Student: The target is a thioredoxin-like fold domain-containing protein from Sulfuriferula, and the binder is a nanobody. Each chain is numbered sequentially.
Target sequence: MKLTALFLMGILAWTGLSPARAATPNVPYSTNLKADAELAKSRGVPIMIMFGAPHCPYCERLLNEFLLPMRRNPEYAKKVLMRRVEVGSTQSLIDFDGKRTTQGDFARLHRIGLSPTIVVFDYRGNTVADPLVGLGPVDYYGGYLDAAIDAGLSKVASSKLAQRLN
Starting nanobody: EVQLQESGGGLVQAGGSLRLSCAASGSISGINLAGWYRQAPGKQREVVAVIIRAGVAGYVDSVKGRFTISRDNAKNTVYLQMNSLKPEDTAVYYCNVEDDGDDPYEEWGKGTLVTVSS

Modelled complex:
Amino acid sequence: MKLTALFLMGILAWTGLSPARAATPNVPYSTNLKADAELAKSRGVPIMIMFGAPHCPYCERLLNEFLLPMRRNPEYAKKVLMRRVEVGSTQSLIDFDGKRTTQGDFARLHRIGLSPTIVVFDYRGNTVADPLVGLGPVDYYGGYLDAAIDAGLSKVASSKLAQRLN
Amino acid sequence: EVQLQESGGGLVQAGGSLRLSCAASGSISGINLAGWYRQAPGKQREVVAVIIRAGVAGYVDSVKGRFTISRDNAKNTVYLQMNSLKPEDTAVYYCNVEDDGDDPYEEWGKGTLVTVSS
Repeated sequence: MKLTALFLMGILAWTGLSPARAATPNVPYSTNLKADAELAKSRGVPIMIMFGAPHCPYCERLLNEFLLPMRRNPEYAKKVLMRRVEVGSTQSLIDFDGKRTTQGDFARLHRIGLSPTIVVFDYRGNTVADPLVGLGPVDYYGGYLDAAIDAGLSKVASSKLAQRLN
Repeated sequence: EVQLQESGGGLVQAGGSLRLSCAASGSISGINLAGWYRQAPGKQREVVAVIIRAGVAGYVDSVKGRFTISRDNAKNTVYLQMNSLKPEDTAVYYCNVEDDGDDPYEEWGKGTLVTVSS
């Protein structure tokens, strides 16, 4: 009985057709900021939103050179929740208050005038630092992102302390 | 079932230092919030310090600059380094943890007594 030879050929064909390298998913677009805020609250992290546009080379540089490397680094998984919002998009978005809007209207509410723009929010939906407008000097930009994340983390820690002062 | 065990309390003179430890037993991997609390004689238990998973801490004003909370996530252990101790810091000290949500566990440890003499 030669059942073992059929199993080995099946395994080799399967492994040969599908190299097992899953790419890290890109930074997801938000569809529900209230749900994102609840997740951020449970993780004790701020929410970083990249406001971008289609066909935006500086948005692609920000993603590829900064956000995707940070997303792959497990140290940032405990520091920040990352999302994208598309400027001018009519796609549906639930805002921090649970109200229906669009990604474009949310960006307009936050006065996003240049793509890319980074805004960091606490899990209550409040901004924690000035927006990072545009892609700044590449040698310093990682430090600007870290400073904004650290401001968000400090706000989260203060909010958790305040909840315990009852 | 999670059990919390505080240790490191004792008698110390004003200006002295103590380091408290809180070991959590059971399955509490991924603790998002840990804190130290204290109860002075005749008073309610109050928060002293908290630390979130990222290692960022918050302190009540009366201990800022004197106390440092830290955590070792791999050991599920929380520390409180207490420097420049004052008689007003005399209390039983408790730790507590939060896995998900906003509420501490209902079960508190026995605490560890810190007595600061003048």
All structures and binding outcomes discussed here come from computation, not from measurement. The starting design is the first incumbent, and the first step makes two edits in CDR2, Ala54Glu and Gly58Ser. Is this variant worth pursuing for binding?

Tutor: No, it is predicted to bind far worse, so the incumbent stays. In the incumbent, the binder's Ala54 rests against the target's Leu153, while Gly58 only grazes the target's Ala157 and Leu161. With both edits in, the model cannot place either new side chain reliably. Glu54 probably suits this spot poorly, since it brings a charge to a place where a small nonpolar group meets a leucine. The edits come together, though, so their shares of the loss can't be separated.

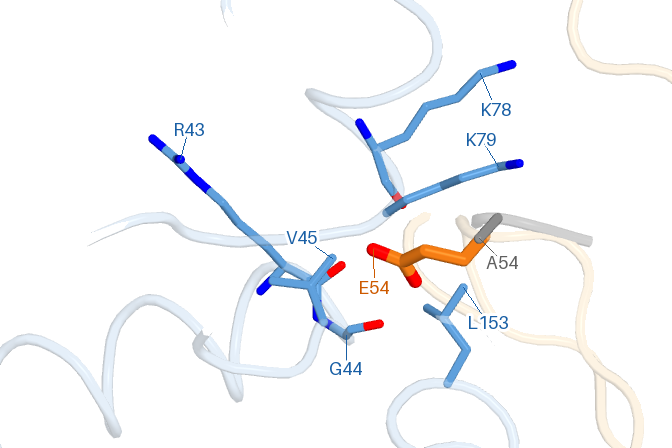
Ala54Glu in close-up, laid onto the earlier design's pose, with the old side chain gray, the new one orange and target residues including Lys78, Lys79 and Leu153 blue. The close-ups each come from a single predicted structure, whose polar contacts are dashed; the text counts only contacts that most of the models share.

Student: The next step stays in CDR2, with Arg53His and Val56Pro. Does the binder become less sticky toward the target?

Tutor: Yes, much less sticky, by prediction, and the incumbent is kept. The binder's Arg53 has only a marginal contact with the target's Lys78, whereas Val56 lies against the target's Leu153 and Ala157. Neither replacement gets a dependable position in the model. Proline is rigid and may disturb the loop, but with two edits at once that remains a guess.

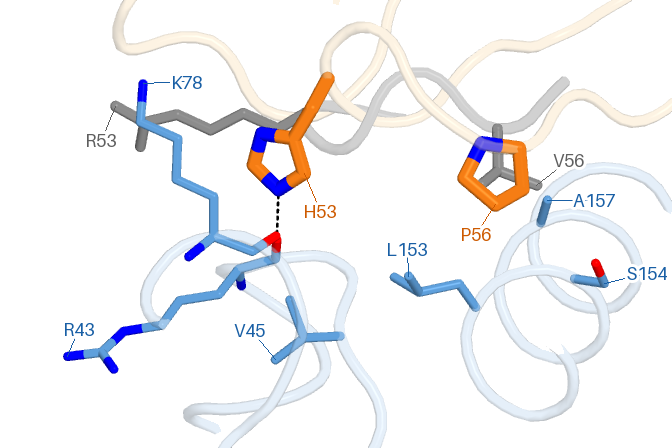
Val56Pro and Arg53His in close-up, with the target's Lys78, Leu153 and Ala157 among the residues drawn.

Student: Now Val56Ile in CDR2 is paired with Asp102Ser in CDR3. Is the pair deleterious to binding of the target?

Tutor: Yes, deleterious: the prediction is plainly worse, though not drastically so, and the incumbent stays. Ile56 keeps Val56's contacts with the target's Leu153 and Ala157. The bigger change is at 102. Asp102 forms salt bridges with the target's Lys41 and Lys160, and its backbone hydrogen-bonds to the target's Arg164; Ser102 merely brushes Arg164. Losing a negative charge beside two lysines is a likely reason, but the step doesn't isolate it.

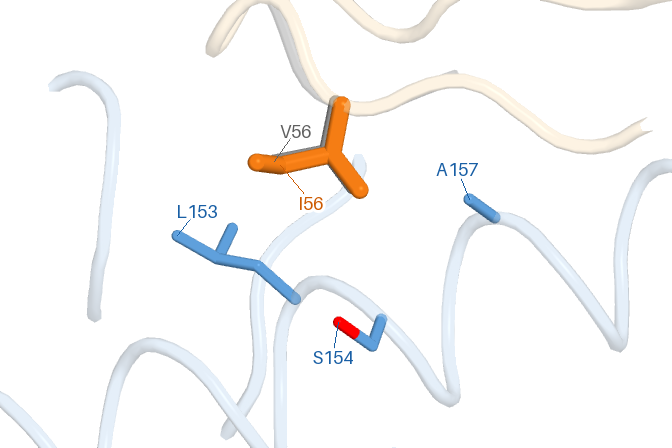
Val56Ile in close-up, with the target's Leu153, Ser154 and Ala157 drawn.

Student: I was wondering whether Val50Asn in CDR2, together with Pro104Leu in CDR3, makes this a weaker binder of the target.

Tutor: Yes, a far weaker one, according to the prediction, so neither edit is carried forward. The incumbent's Val50 sits against the target's Leu161, and Pro104 has no steady contact with the target. The model gives no trustworthy placement for Asn50 or Leu104. A polar asparagine is probably a poor partner for that leucine, although Pro104Leu could also contribute.

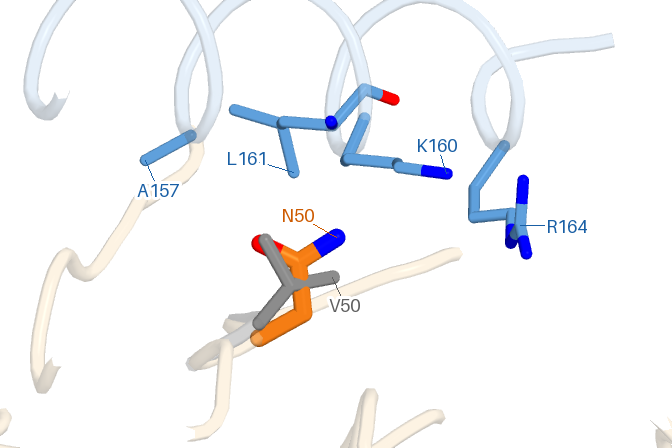
Val50Asn in close-up, laid onto the earlier design's pose, with the target's Ala157, Lys160, Leu161 and Arg164 drawn.

Student: The next step is a single edit in CDR1, Asn32Lys. Is binding to the target preserved?

Tutor: No, it is predicted to be greatly reduced, and the incumbent stands. Asn32's side chain hydrogen-bonds to the backbone of the target's Ser42 and lies against the target's Arg43. Lys32 has neither contact and ends up near the target's Lys160, while the binder's Asp102 loses its salt bridge with that same lysine. Repulsion between like charges is a reasonable explanation, and here only one edit is involved.

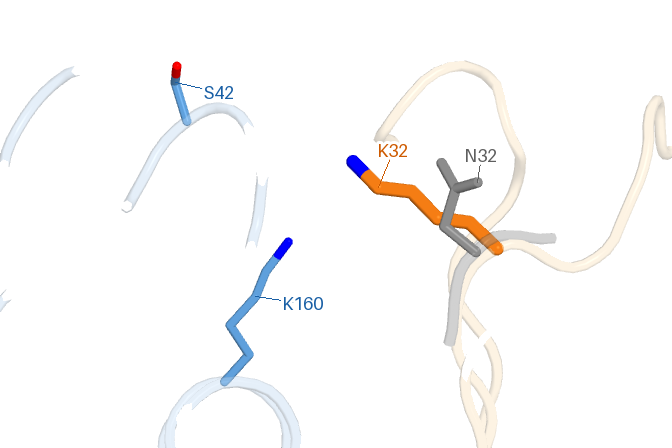
Asn32Lys in close-up, with the old binder laid onto the new pose and the target's Ser42 and Lys160 drawn.

Student: Two CDR3 edits follow, Glu98Trp and Asp102Thr. Is this variant a stronger binder?

Tutor: No, it's a far weaker binder in the prediction, and the incumbent is unchanged. Glu98 makes a salt bridge with the target's Arg164, and Asp102 pairs with the target's Lys41 and Lys160. Both replacements are uncharged, and the model can't settle where they go. Removing two acids that face basic residues probably hurts, but the step can't say which loss matters more.

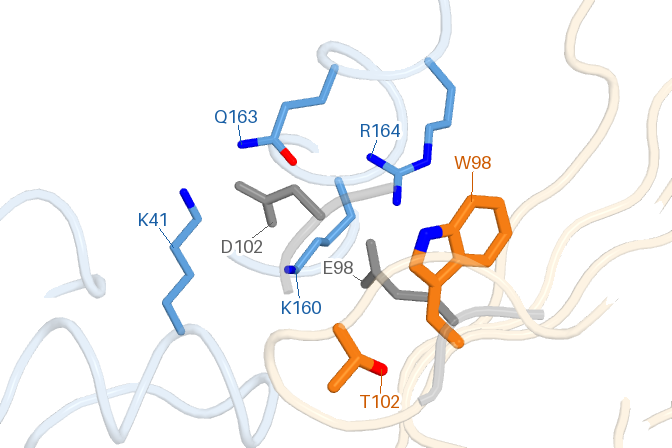
Glu98Trp and Asp102Thr in close-up, laid onto the earlier design's pose, with the target's Lys41, Lys160 and Arg164 among the residues drawn.

Student: Back in CDR2, Arg53Leu is made alone. Is it worth pursuing for binding?

Tutor: Yes, it is predicted to bind better, by a plain margin, and it becomes the new incumbent. Arg53 scarcely meets the target's Lys78, while Leu53 lies firmly against it. The likely reason is that leucine removes a positive charge from beside a lysine and can cover that lysine's nonpolar stem.

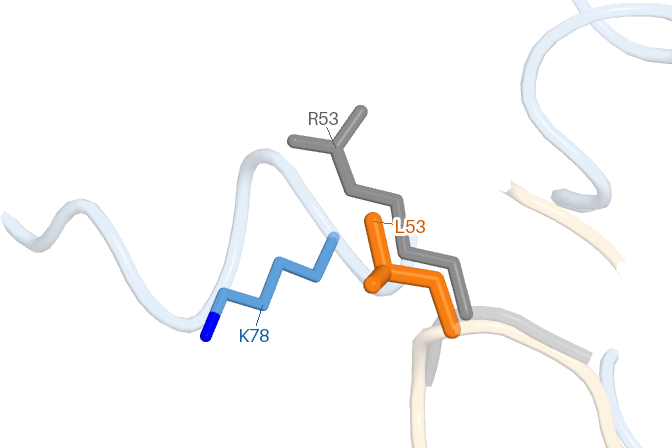
Arg53Leu in close-up, with the target's Lys78 drawn.

Student: With Leu53 in place, the next step combines Leu33Asp in CDR1 and Asp103Tyr in CDR3. Does the binder become less sticky?

Tutor: Yes, far less sticky, by prediction, so the incumbent stays. This is surprising from the new contacts alone. Leu33 rests on the target's Lys160 and Arg164, and Asp33 forms salt bridges with both. Tyr103 lies against Arg164 and adds a backbone hydrogen bond to it, where Asp103 had only a slight contact. But the whole pose shifts: Asn32 loses its contacts with the target's Ser42 and Arg43, and the framework's Val47 loses the target's Leu161. Those losses may outweigh the gains, though the contacts don't settle it.

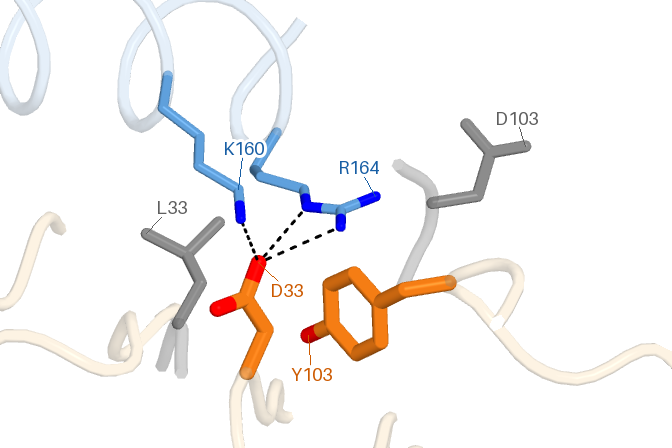
Leu33Asp and Asp103Tyr in close-up, with the target's Lys160 and Arg164 drawn.

Student: Next come neighbouring CDR2 edits, Gly58Asn and Tyr59Arg. Are they deleterious to binding?

Tutor: Yes, strongly deleterious in the prediction, and the incumbent holds. Gly58 lightly touches the target's Ala157 and Leu161, and Tyr59 lightly touches Leu161. Neither Asn58 nor Arg59 is placed with any certainty. Polar and charged groups probably fit badly beside these nonpolar residues, but the two edits can't be told apart.

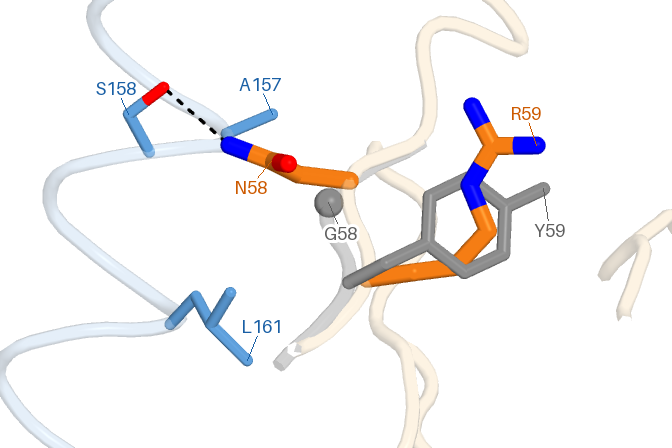
Gly58Asn and Tyr59Arg in close-up, with the target's Ala157, Ser158 and Leu161 drawn.

Student: CDR1 is edited again, this time with Asn32Tyr alone. Might that make a weaker binder of the target?

Tutor: Yes, a much weaker binder is predicted, and Asn32 remains in the incumbent. Tyr32 still lies against the target's Ser42 and Arg43, but the hydrogen bond to Ser42's backbone is gone. Nearby, the binder's Leu33 also loses its contact with the target's Arg164. The missing hydrogen bond is a plausible cause: the larger aromatic ring keeps contact without replacing it.

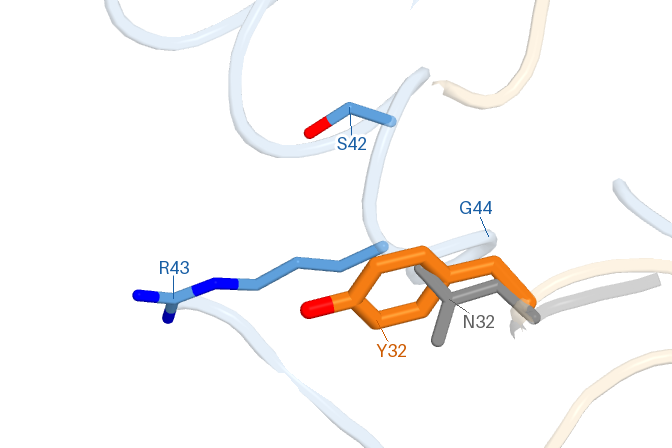
Asn32Tyr in close-up, with the target's Ser42, Arg43 and Gly44 drawn.

Student: Ala54Gly in CDR2 is now joined by Asp103Glu in CDR3. Is binding to the target preserved?

Tutor: No, it is predicted to fall sharply, so the incumbent is retained. Ala54 sits against the target's Leu153, and Asp103 only skims the target's Arg164. The model is unsure of the position of both replacements. Glycine has no side chain to offer Leu153, which may matter, while Asp103Glu keeps the negative charge. This step alone can't assign the blame.

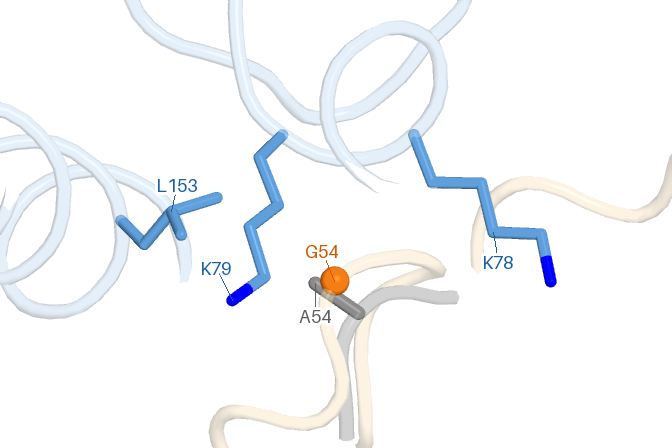
Ala54Gly in close-up, with the target's Lys78, Lys79 and Leu153 drawn.

Student: Now Leu53Ile in CDR2 goes with Gly101Gln in CDR3. Is this a stronger binder?

Tutor: No, it's a weaker binder by prediction, by a plain margin, and Leu53 stays in the incumbent. Leu53 lies well against the target's Lys78; Ile53 has only glancing contact with Lys78 and Arg43. Position 101 has no steady contact with the target before or after. The different shape of isoleucine's side chain may explain the poorer coverage of the lysine, but an effect of Gln101 can't be excluded.

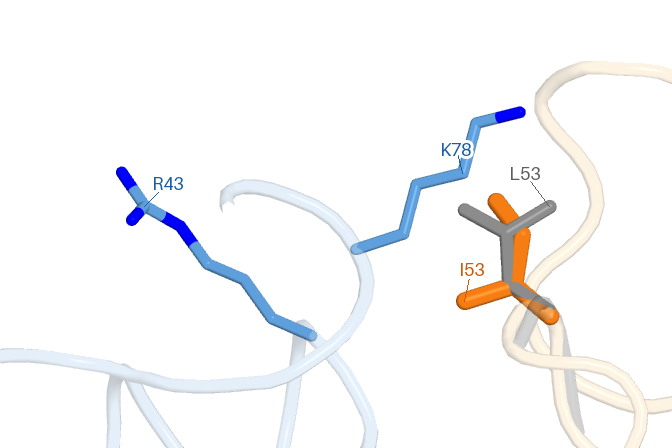
Leu53Ile in close-up, with the target's Arg43 and Lys78 drawn.

Student: The following step has Gly58Ala in CDR2 and Asp100Glu in CDR3. Is the variant worth pursuing for binding?

Tutor: Yes, it is predicted to bind plainly better, and both edits enter the incumbent. Where Gly58 just grazes the target's Ala157 and Leu161, Ala58 rests against both. Position 100 makes no steady contact either way. Elsewhere, the binder's Val50 gains the target's Lys160 and Val60 gains Leu161, while Asn32 loses its contact with Arg43. Alanine's small nonpolar group probably helps, but Asp100Glu may share the credit.

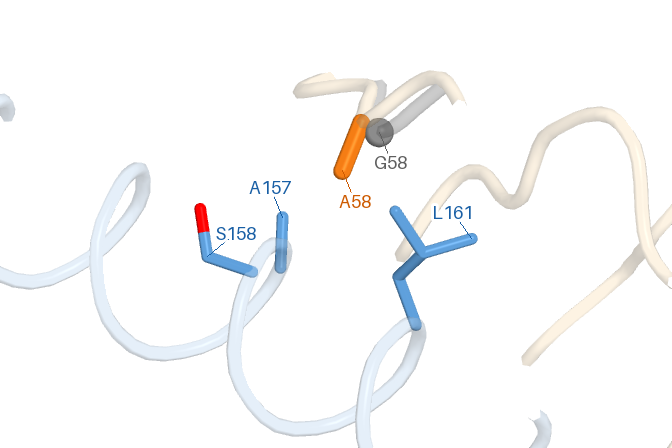
Gly58Ala in close-up, with the target's Ala157, Ser158 and Leu161 drawn.

Student: Ala34Met in CDR1 and Tyr105Phe in CDR3 come next. Does the binder become less sticky toward the target?

Tutor: No, it becomes stickier, by a plain predicted margin, and both edits are carried forward. Neither position steadily contacts the target, before or after, so the edited residues don't explain the gain directly. What changes is the binder's Glu100: it now lies against the target's Ser42 and forms salt bridges with Lys160 and Arg164. Val60 loses Leu161. The edits may act indirectly, through Glu100, but how they would do so isn't clear.

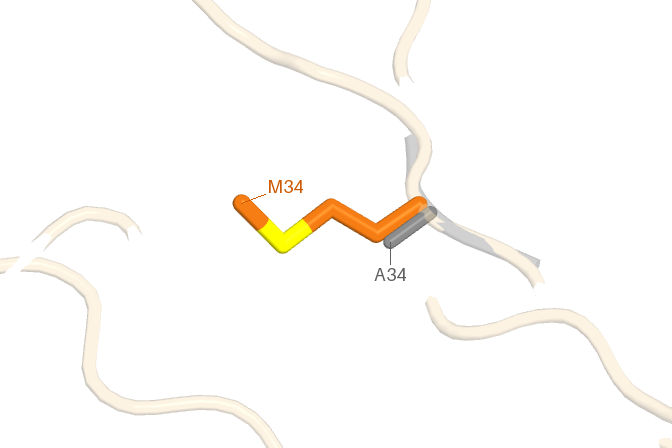
Ala34Met in close-up, with no target residue close enough to be drawn.

Student: Starting from that incumbent, Ala58Lys in CDR2 is combined with Glu98Asp in CDR3. Is the pair deleterious?

Tutor: Yes, deleterious, with plainly worse binding predicted, so neither is kept. Lys58 actually reaches more of the target than Ala58: it hydrogen-bonds to Ser154 and lies against Ser154, Ala157, Ser158 and Leu161. Asp98 keeps the salt bridge with Arg164, and Asp102 gains one with Lys41. But Glu100 loses its salt bridge with Lys160 and its contact with Ser42, and Val50 loses Lys160. Those losses may be what counts, though the two edits remain entangled.

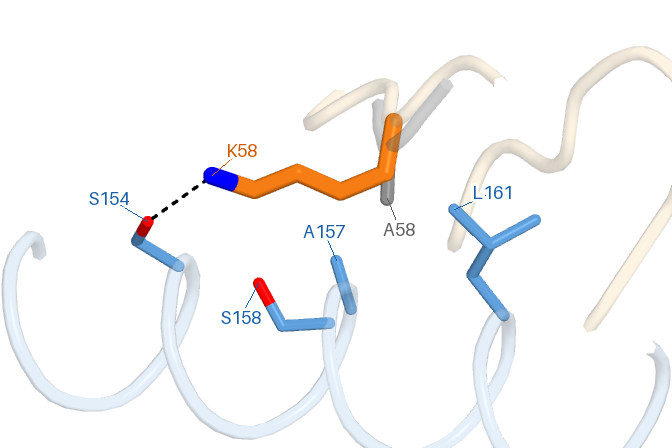
Ala58Lys in close-up, with the target's Ser154, Ala157, Ser158 and Leu161 drawn.

Student: Ala54Gly returns, now by itself. Might it make this a weaker binder of the target?

Tutor: Yes, a weaker binder is predicted, by a plain margin, and Ala54 stays. Gly54 loses Ala54's contact with the target's Leu153 and only skims Lys78 and Lys79. Glu100 also loses its contact with Ser42. This time the edit is isolated, and the missing methyl group is the simplest explanation.

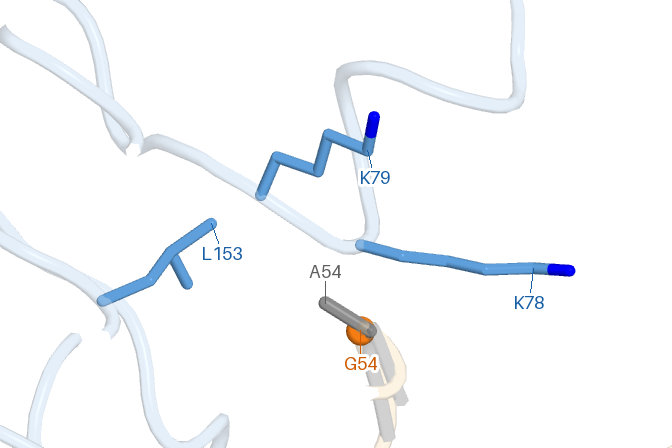
Ala54Gly in close-up, with the target's Lys78, Lys79 and Leu153 drawn.

Student: Next, Leu33Val in CDR1 and Val50Ala in CDR2 each trim a nonpolar side chain. Is binding preserved?

Tutor: No, it is predicted to drop severely, and the incumbent stays. Leu33 rests on the target's Lys160 and Arg164, and Val50 on Lys160 and Leu161. The model can't position the shorter replacements with confidence. Less nonpolar surface at the centre of the contact is a likely cause, with the two shares unknown.

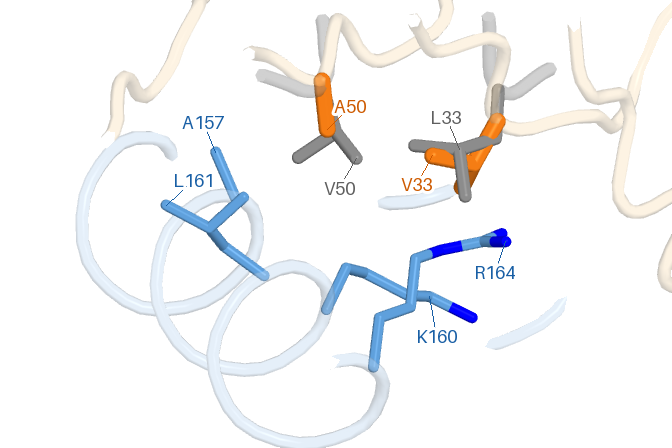
Val50Ala and Leu33Val in close-up, with the target's Ala157, Lys160, Leu161 and Arg164 drawn.

Student: Which design is best overall?

Tutor: The incumbent from the Ala34Met and Tyr105Phe step. It carries Ala34Met, Arg53Leu, Gly58Ala, Asp100Glu and Tyr105Phe, and is predicted to bind far better than the starting design.
Final design: EVQLQESGGGLVQAGGSLRLSCAASGSISGINLMGWYRQAPGKQREVVAVIILAGVAAYVDSVKGRFTISRDNAKNTVYLQMNSLKPEDTAVYYCNVEDEGDDPFEEWGKGTLVTVSS

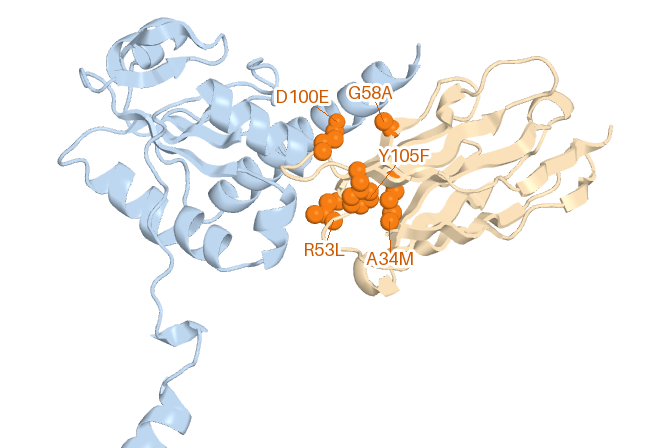
The whole final complex, target pale blue and binder pale orange, with side chains that differ from the start shown as orange spheres.

Student: So what does this target want from a binder?

Tutor: The predictions favor a nonpolar centre ringed by acids. The target offers Leu153, Ala157 and Leu161, bordered by lysines and arginines. Against these, CDR2 needs compact nonpolar side chains: Val50, Ile52, Ala54, Val56 and Ala58, with Leu53 covering Lys78. Framework Val47 and CDR1's Leu33 extend that surface. At 54, glycine alone is predicted to be too little, and glutamate fares badly in a pair. At 58, alanine looks better than glycine, serine, asparagine or lysine, though always in paired edits.

Asn32 should stay: both single replacements, lysine and tyrosine, lose its hydrogen bond to Ser42 and are predicted to be far worse. CDR3 should present acids to the basic rim, with Glu98 facing Arg164 and Glu100 facing Lys160 and Arg164. Asp102 has no steady contact in the final model, yet both steps that replace it, each with a partner edit, are predicted to be worse.

What to avoid is added positive charge near the lysines, polar groups against the leucines, and trimming of the nonpolar centre. Nor should new contacts be trusted by themselves: Asp33 and Lys58 both gain some, in variants predicted to bind worse.